The target is a phage tail protein from Eubacteriales, possibly a single domain of it.

Target sequence: MILTVDDVEYDVLVPAGGVKRSFDILDGKNAGRLTSGRMTRDITGTFYNYELQIYPKIGHYSDYDSLYEVLSAPVDSHIAILPYGQGMSTFEMYVTTGQDTLARKNASETYWTGLSVKFVAMAPQRT

Starting design, an 86-residue minibinder: GKEAIVELIAKTFNKFNKKFDKALSFFTDDDLDDLDDEIIVEFQLELIPLLNKLDDEDKDTDYFIKIVVKDGKIVPKLKKKKKNSQ

Both the structures and the direction of every binding change below were predicted computationally, and none has been confirmed by measurement.

The first candidate carries Q44M/D55T/D62W/K81S on the starting design. On the binder's second helix, Q44 hydrogen-bonds to the backbone of the target's P56 and I58 and to Y111, while D55 forms a salt bridge with target R104 and a hydrogen bond with N106. D62, on the first strand, contacts target N106, A107 and S108, and K81 only grazes S108. The candidate ranks far lower, and the starting design remains the running best. The model no longer places this binder confidently, so no new contacts can be read. A likely factor is lost polarity: methionine cannot replace glutamine's hydrogen bonds, and threonine has no charge to offer R104.

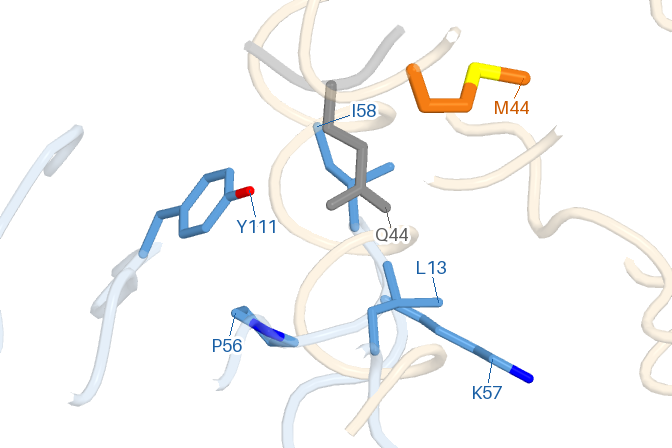
Q44M, with the old side chain in gray, the new one in orange and target residues L13, P56, K57, I58 and Y111 in blue, the variant laid onto the earlier design's pose. The close-ups each come from a single predicted structure, whose polar contacts are dashed; the text counts only contacts that most of the models share.

Next comes D37S/D62Q/I65A. Helix residue D37 hydrogen-bonds to the backbone of target M1 and V14 and lies against M1, L13 and V14; D62 is as before; strand residue I65 sits on target I58. This candidate ranks lower and is dropped. S37 keeps only the bond to M1, Q62 keeps A107 and one hydrogen bond to S108, and A65 hardly reaches I58. D55 also loses its bond to N106. The shorter serine and alanine probably leave contacts unfilled, though the three edits cannot be separated.

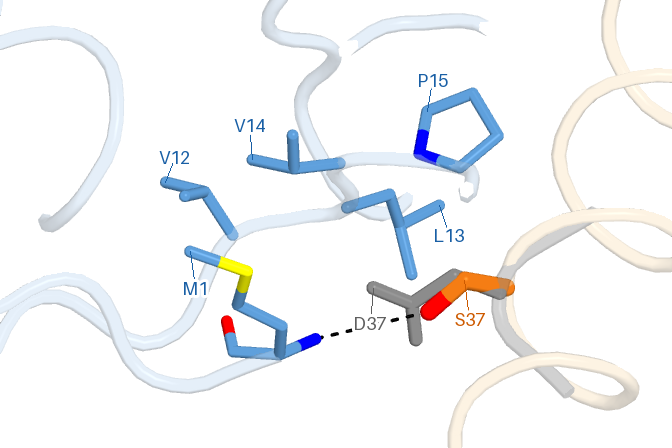
D37S beside target residues M1, V12, L13, V14 and P15.

V41I/N52Y/D55S/D62E follows. V41, on the helix, rests against target L13, P15 and Y55. N52 hydrogen-bonds to the backbone of A103 and to R104, and D55 and D62 make the contacts already described. The edits bring a large predicted loss, so the starting design stays. Again there is no trustworthy pose to inspect. Serine at 55 gives up the negative charge that faced R104, which may contribute; V41I is the mildest change in size and character.

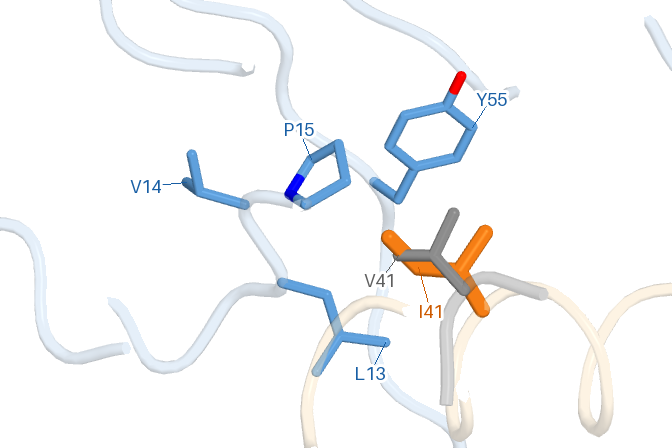
V41I beside target residues L13, V14, P15 and Y55.

The next candidate, D37G/N52Y, alters two helix residues whose side chains both bond to target backbone: D37 at M1 and V14, N52 at A103. It too ranks far lower, without a confident placement, and is set aside. Glycine has no side chain with which to hold M1 or V14, and tyrosine is much bulkier than asparagine. Either could be responsible.

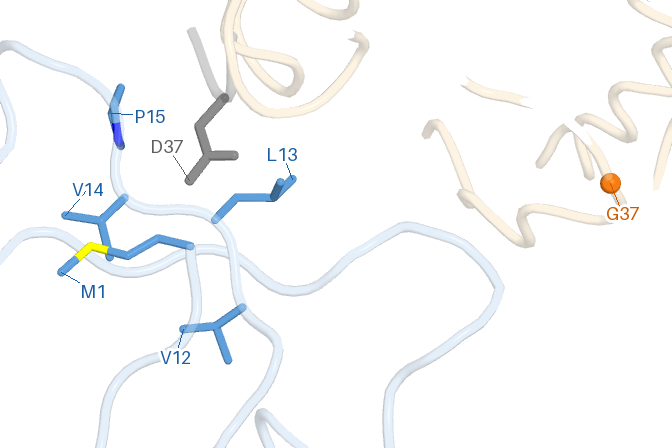
D37G beside target residues M1, V12, L13, V14 and P15, the variant laid onto the earlier design's pose.

E38D/I40L/V41I changes three neighbors on the helix. E38 touches target P15, I40 touches L13, and V41 covers L13, P15 and Y55. Here the prediction is a gain, and all three edits are carried forward. D38 now also reaches A16, with a hydrogen bond to its backbone; L40 and I41 keep their old contacts, and L45 newly meets Y55. D37 loses V14. The added hydrogen bond and the preserved greasy surface plausibly help, but credit belongs to the set.

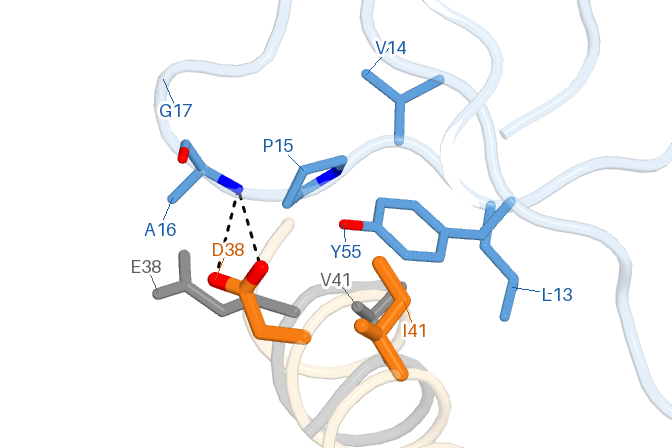
V41I and E38D beside target residues L13, V14, P15, A16, G17 and Y55.

On that new running best, F26Q/D62L/Y63Q/F64Y is tried. F26, in a loop, has no lasting contact with the target. D62 bonds to S108 and touches N106 and A107, Y63 bonds to R104 through its own backbone, and F64 lies against E109. The candidate falls far down the ranking, its pose is unreliable, and the running best holds. Leucine cannot make D62's hydrogen bonds to S108, one plausible cause among four edits.

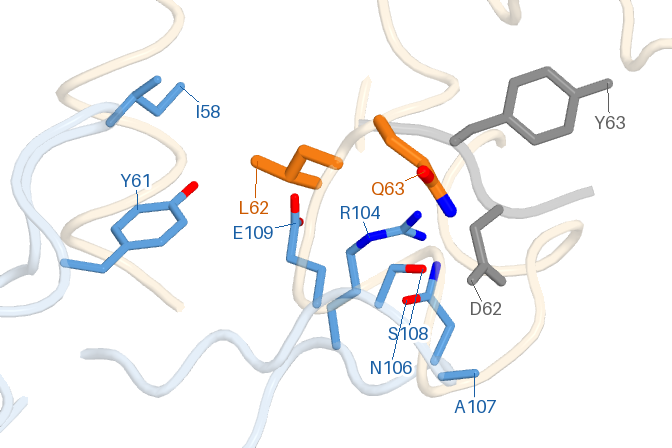
D62L and Y63Q beside target residues I58, Y61, R104, N106, A107, S108 and E109, the variant laid onto the earlier design's pose.

F64R/P76L/S85H combines the strand residue that touches E109 with two positions that make no lasting target contact. It is predicted to impair binding and goes no further. The whole pose shifts: R64 touches nothing, Y63 loses its bond to R104, and I67 leaves I58. New contacts appear elsewhere, including L24 on I58, but D21 ends up near the like-charged E109. The contacts do not reveal which edit moved the binder.

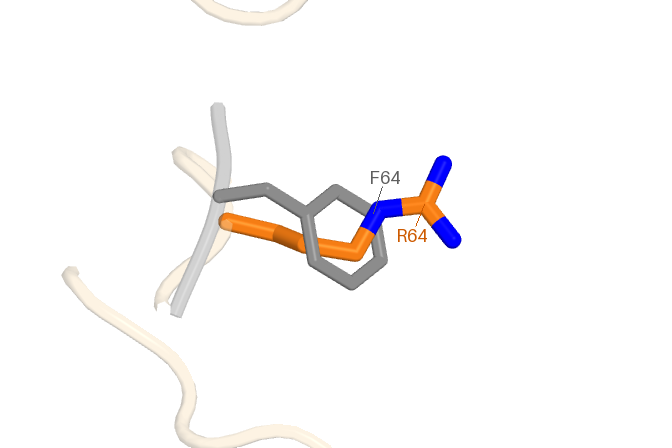
F64R, with the old binder laid onto the new pose and no target residue close enough to be drawn.

D30P/V75I affects a loop and the second strand, at two positions away from the target. The candidate ranks higher, and both edits join the running best. Neither new residue touches the target, so the contacts do not explain the gain. Proline may stiffen the loop, but that is only an inference.

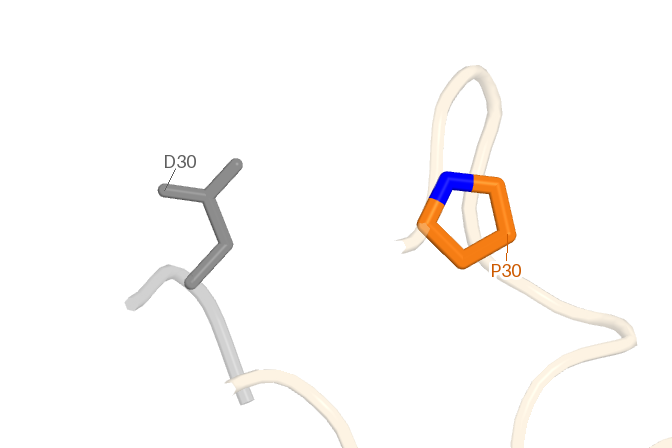
D30P, with the old binder laid onto the new pose and no target residue close enough to be drawn.

D33Y/I41F/I48F/D55W is next. Loop residue D33 forms a salt bridge with target K57 while sitting near the like-charged D11. I41 covers L13, P15 and Y55, I48 meets A103 and Y111, and D55 pairs with R104. The predicted loss is large, the pose is unreliable, and the running best is unchanged. Two aspartates that paired with target lysine and arginine give way to uncharged aromatics, which likely costs attraction.

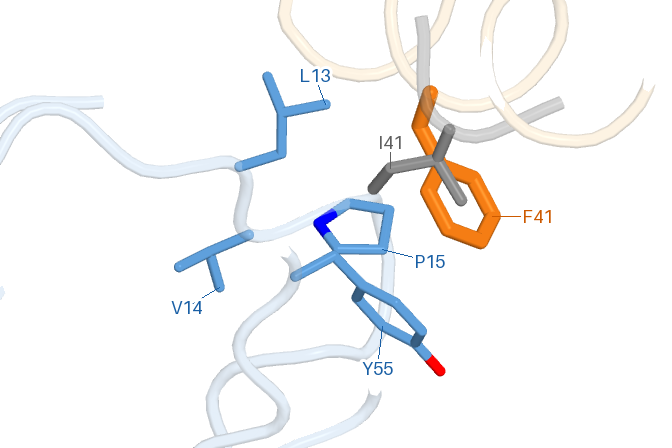
I41F beside target residues L13, V14, P15 and Y55.

L32V/I65L trims one aliphatic side chain and reshapes another. L32, in the loop, touches target K57; I65 sits on I58. The pair ranks lower and is not kept. V32 loses K57, and L65 only skims I58, although F43 moves onto I58. Valine's shorter side chain fits the first loss.

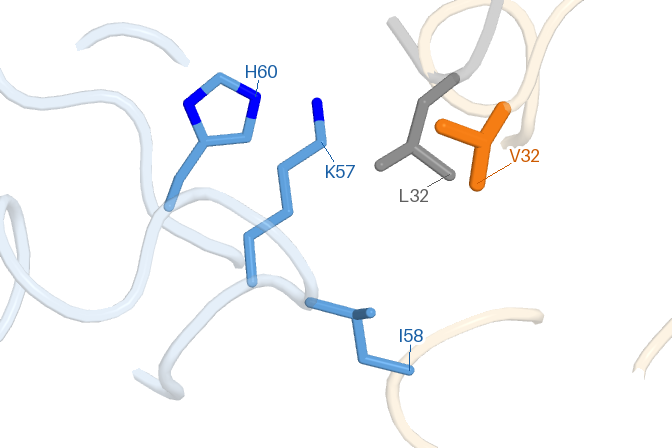
L32V beside target residues K57, I58 and H60.

L45K/D56K/I67L/K80S follows. L45 lies against target Y55 and I67 against I58, whereas D56 and K80 have no lasting target contact. The candidate ranks higher, and all four edits are carried forward. K45 still covers Y55 and now hydrogen-bonds to it, while L67 keeps I58. Q44's packing against I58 and N52's hydrogen bond to R104 disappear. Lysine's long chain can serve both roles at Y55, a reasonable partial explanation, though the other edits came with it.

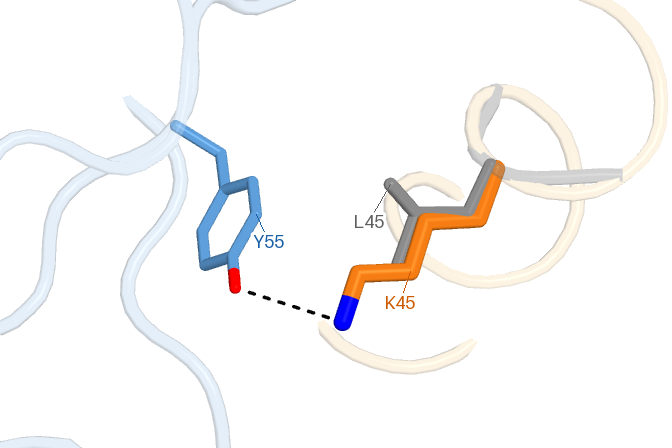
L45K beside target residue Y55.

D33E/L40F/I41T/Q44E returns to the helix and its preceding loop. D33 pairs with K57, L40 touches L13 and K57, I41 covers L13, P15 and Y55, and Q44 bonds to the backbone of P56 and I58 and to Y111. The group ranks far lower and is rejected. E33 loses K57, T41 loses L13, and E44 loses P56; F40 keeps both of its contacts. Threonine is smaller and more polar than isoleucine, a poor match for L13.

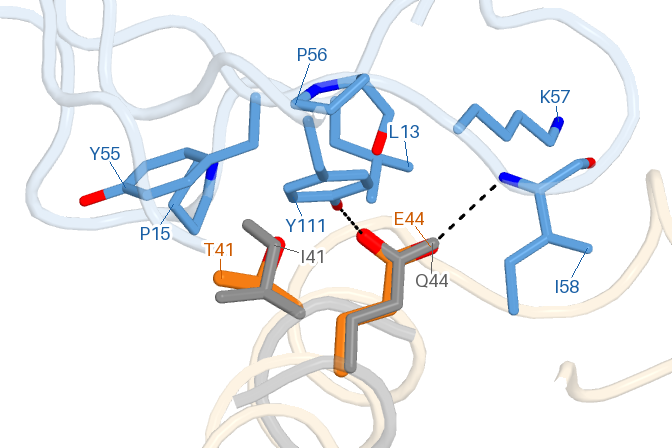
Q44E and I41T beside target residues L13, P15, Y55, P56, K57, I58 and Y111.

In D38N/N52A/Y63W/L67K, D38 contacts P15 and A16, N52 bonds to the A103 backbone and touches R104, Y63 bonds to R104 through its backbone, and L67 covers I58. Binding is predicted to be much weaker, so the running best stays. N38 retains every contact and W63 even adds a backbone bond to N106, but A52 scarcely reaches its partners and K67 slides to G59. Alanine cannot supply asparagine's hydrogen bond, a probable part of the loss.

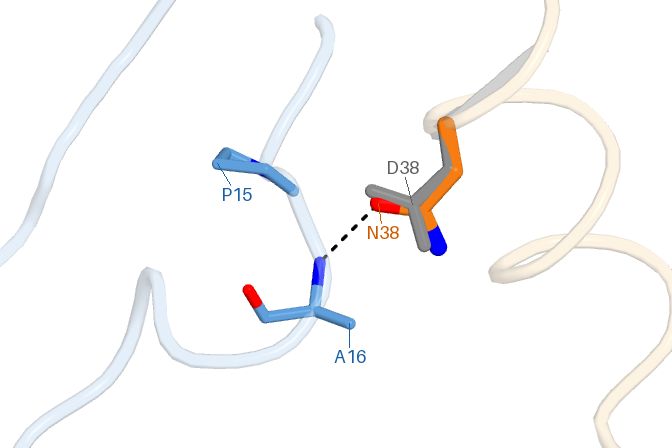
D38N beside target residues P15 and A16.

L51E/D55E/F64Y works around R104. L51 lies against it, D55 forms a salt bridge with it, and F64 grazes E109. This candidate also drops far in rank and is discarded. E51 and E55 both pair with R104, yet E51 now sits near E109, and D62 loses A107 and its bond to the S108 backbone. Repulsion between E51 and E109 may offset the extra salt bridge.

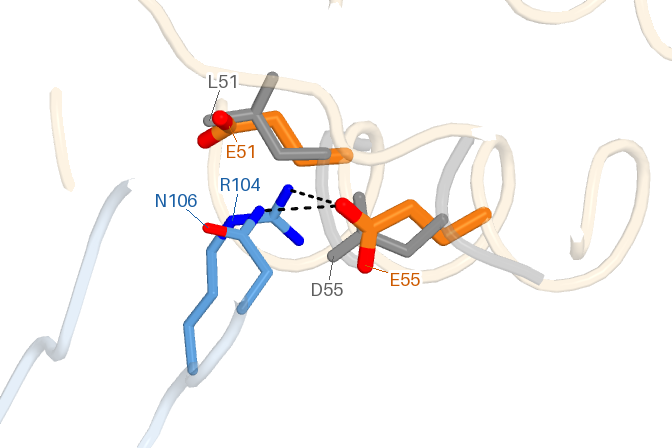
D55E and L51E beside target residues R104 and N106.

I48P/I65L/L67F changes three hydrophobic residues: I48 against A103, R104 and Y111, with I65 and L67 both on I58. The result is a large predicted loss, and nothing is carried forward. The pose shifts, P48 loses R104, and L65 and F67 both come off I58. Proline disrupts helices, which is a likely contributor at position 48.

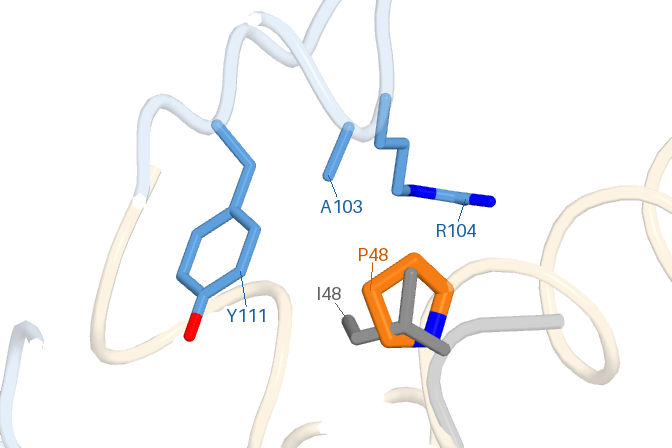
I48P beside target residues A103, R104 and Y111.

F64R/I65V pairs the residue grazing E109 with the one covering I58. It ranks level with the running best, which is kept. R64 brushes R104 and E109, V65 stays on I58, and D62 loses its bond to the S108 backbone. Valine is still a compact hydrophobic residue, consistent with the small effect.

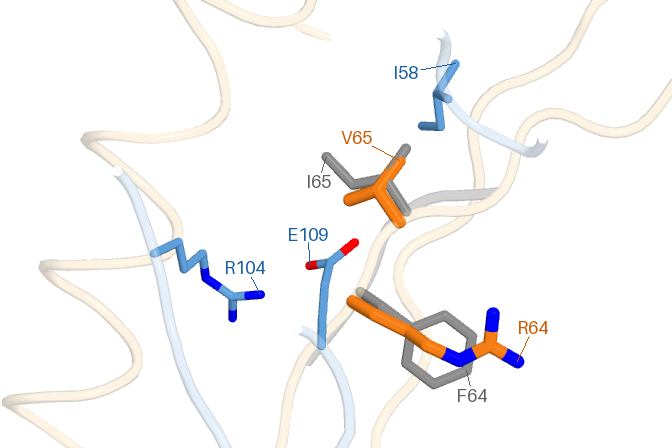
F64R and I65V beside target residues I58, R104 and E109.

L32K/D33N/L40Y/F64L starts from L32 on K57, D33 paired with K57, L40 on L13 and K57, and F64 grazing E109. The candidate ranks far lower and is dropped. The pose shifts; K32, N33 and L64 all lose the target, though Y40 keeps its contacts. Placing a lysine near K57 while removing D33's charge is electrostatically unfavorable.

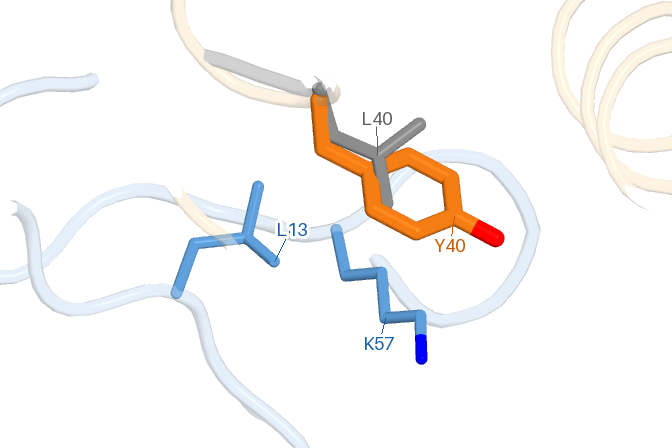
L40Y beside target residues L13 and K57.

F43V/D62E/F64K takes F43, which skims I58, D62, which bonds to S108 and touches N106 and A107, and F64 at E109. It is predicted to impair binding, and the running best stands. V43 loses I58, E62 merely grazes A107 and S108, and K64 brushes R104 and E109. Glutamate keeps the charge but is longer than aspartate, so length may matter here.

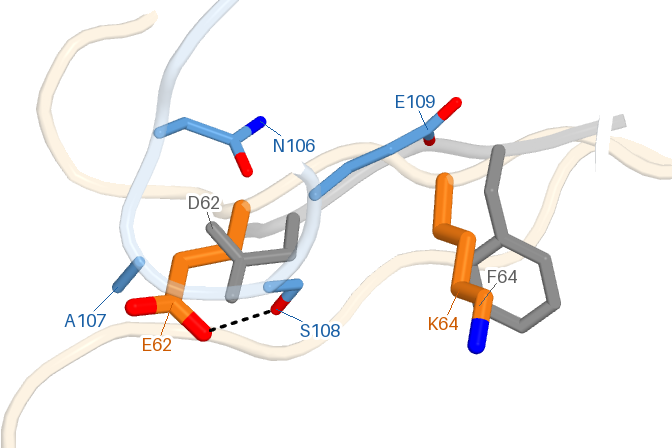
D62E and F64K beside target residues N106, A107, S108 and E109.

The overall best is therefore the candidate that added L45K/D56K/I67L/K80S to E38D/I40L/V41I and D30P/V75I. It ranks far above the starting design, with a confidently predicted interface.

Final design: GKEAIVELIAKTFNKFNKKFDKALSFFTDPDLDDLDDDILIEFQKELIPLLNKLDKEDKDTDYFIKLVVKDGKIIPKLKSKKKNSQ

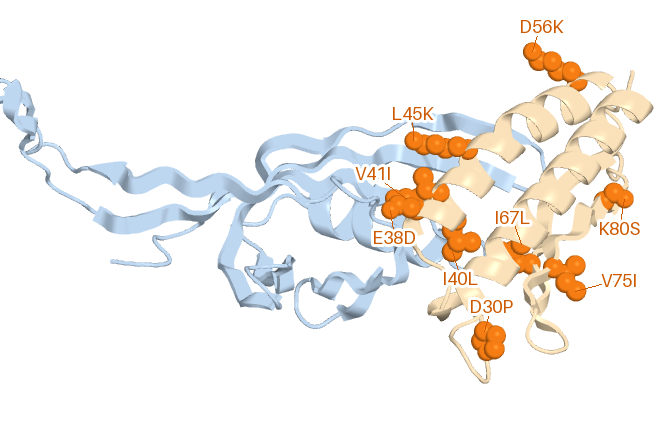
The whole final complex, with the target in pale blue, the binder in pale orange and the side chains that differ from the start as orange spheres.

For this target, the predictions favor a helix that is greasy where it meets L13, P15 and Y55 and polar where it meets exposed backbone. Position 41 suits valine or isoleucine, and position 40 isoleucine or leucine; phenylalanine at either, threonine at 41 and tyrosine at 40 appear only in groups that rank far lower. Position 45 can be lysine, which both covers and hydrogen-bonds to Y55. D37, D38, Q44 and N52 reach target backbone, and substitutes for Q44 and N52 appear only in far weaker groups. D55 answers R104's positive charge, and D33 answers K57's. Even glutamate at either position came in a losing group.

On the strand, D62 is best left as aspartate for S108: tryptophan, glutamine, glutamate and leucine all sit in losing groups. I58 wants compact aliphatic residues, isoleucine or valine at 65 and isoleucine or leucine at 67, and not alanine at 65 or lysine at 67. Position 64 looks more forgiving, since arginine there once made no difference alongside I65V. Proline at 48, within the helix, is best avoided. Because every candidate combined edits, these are preferences drawn from patterns, not proven effects of single residues.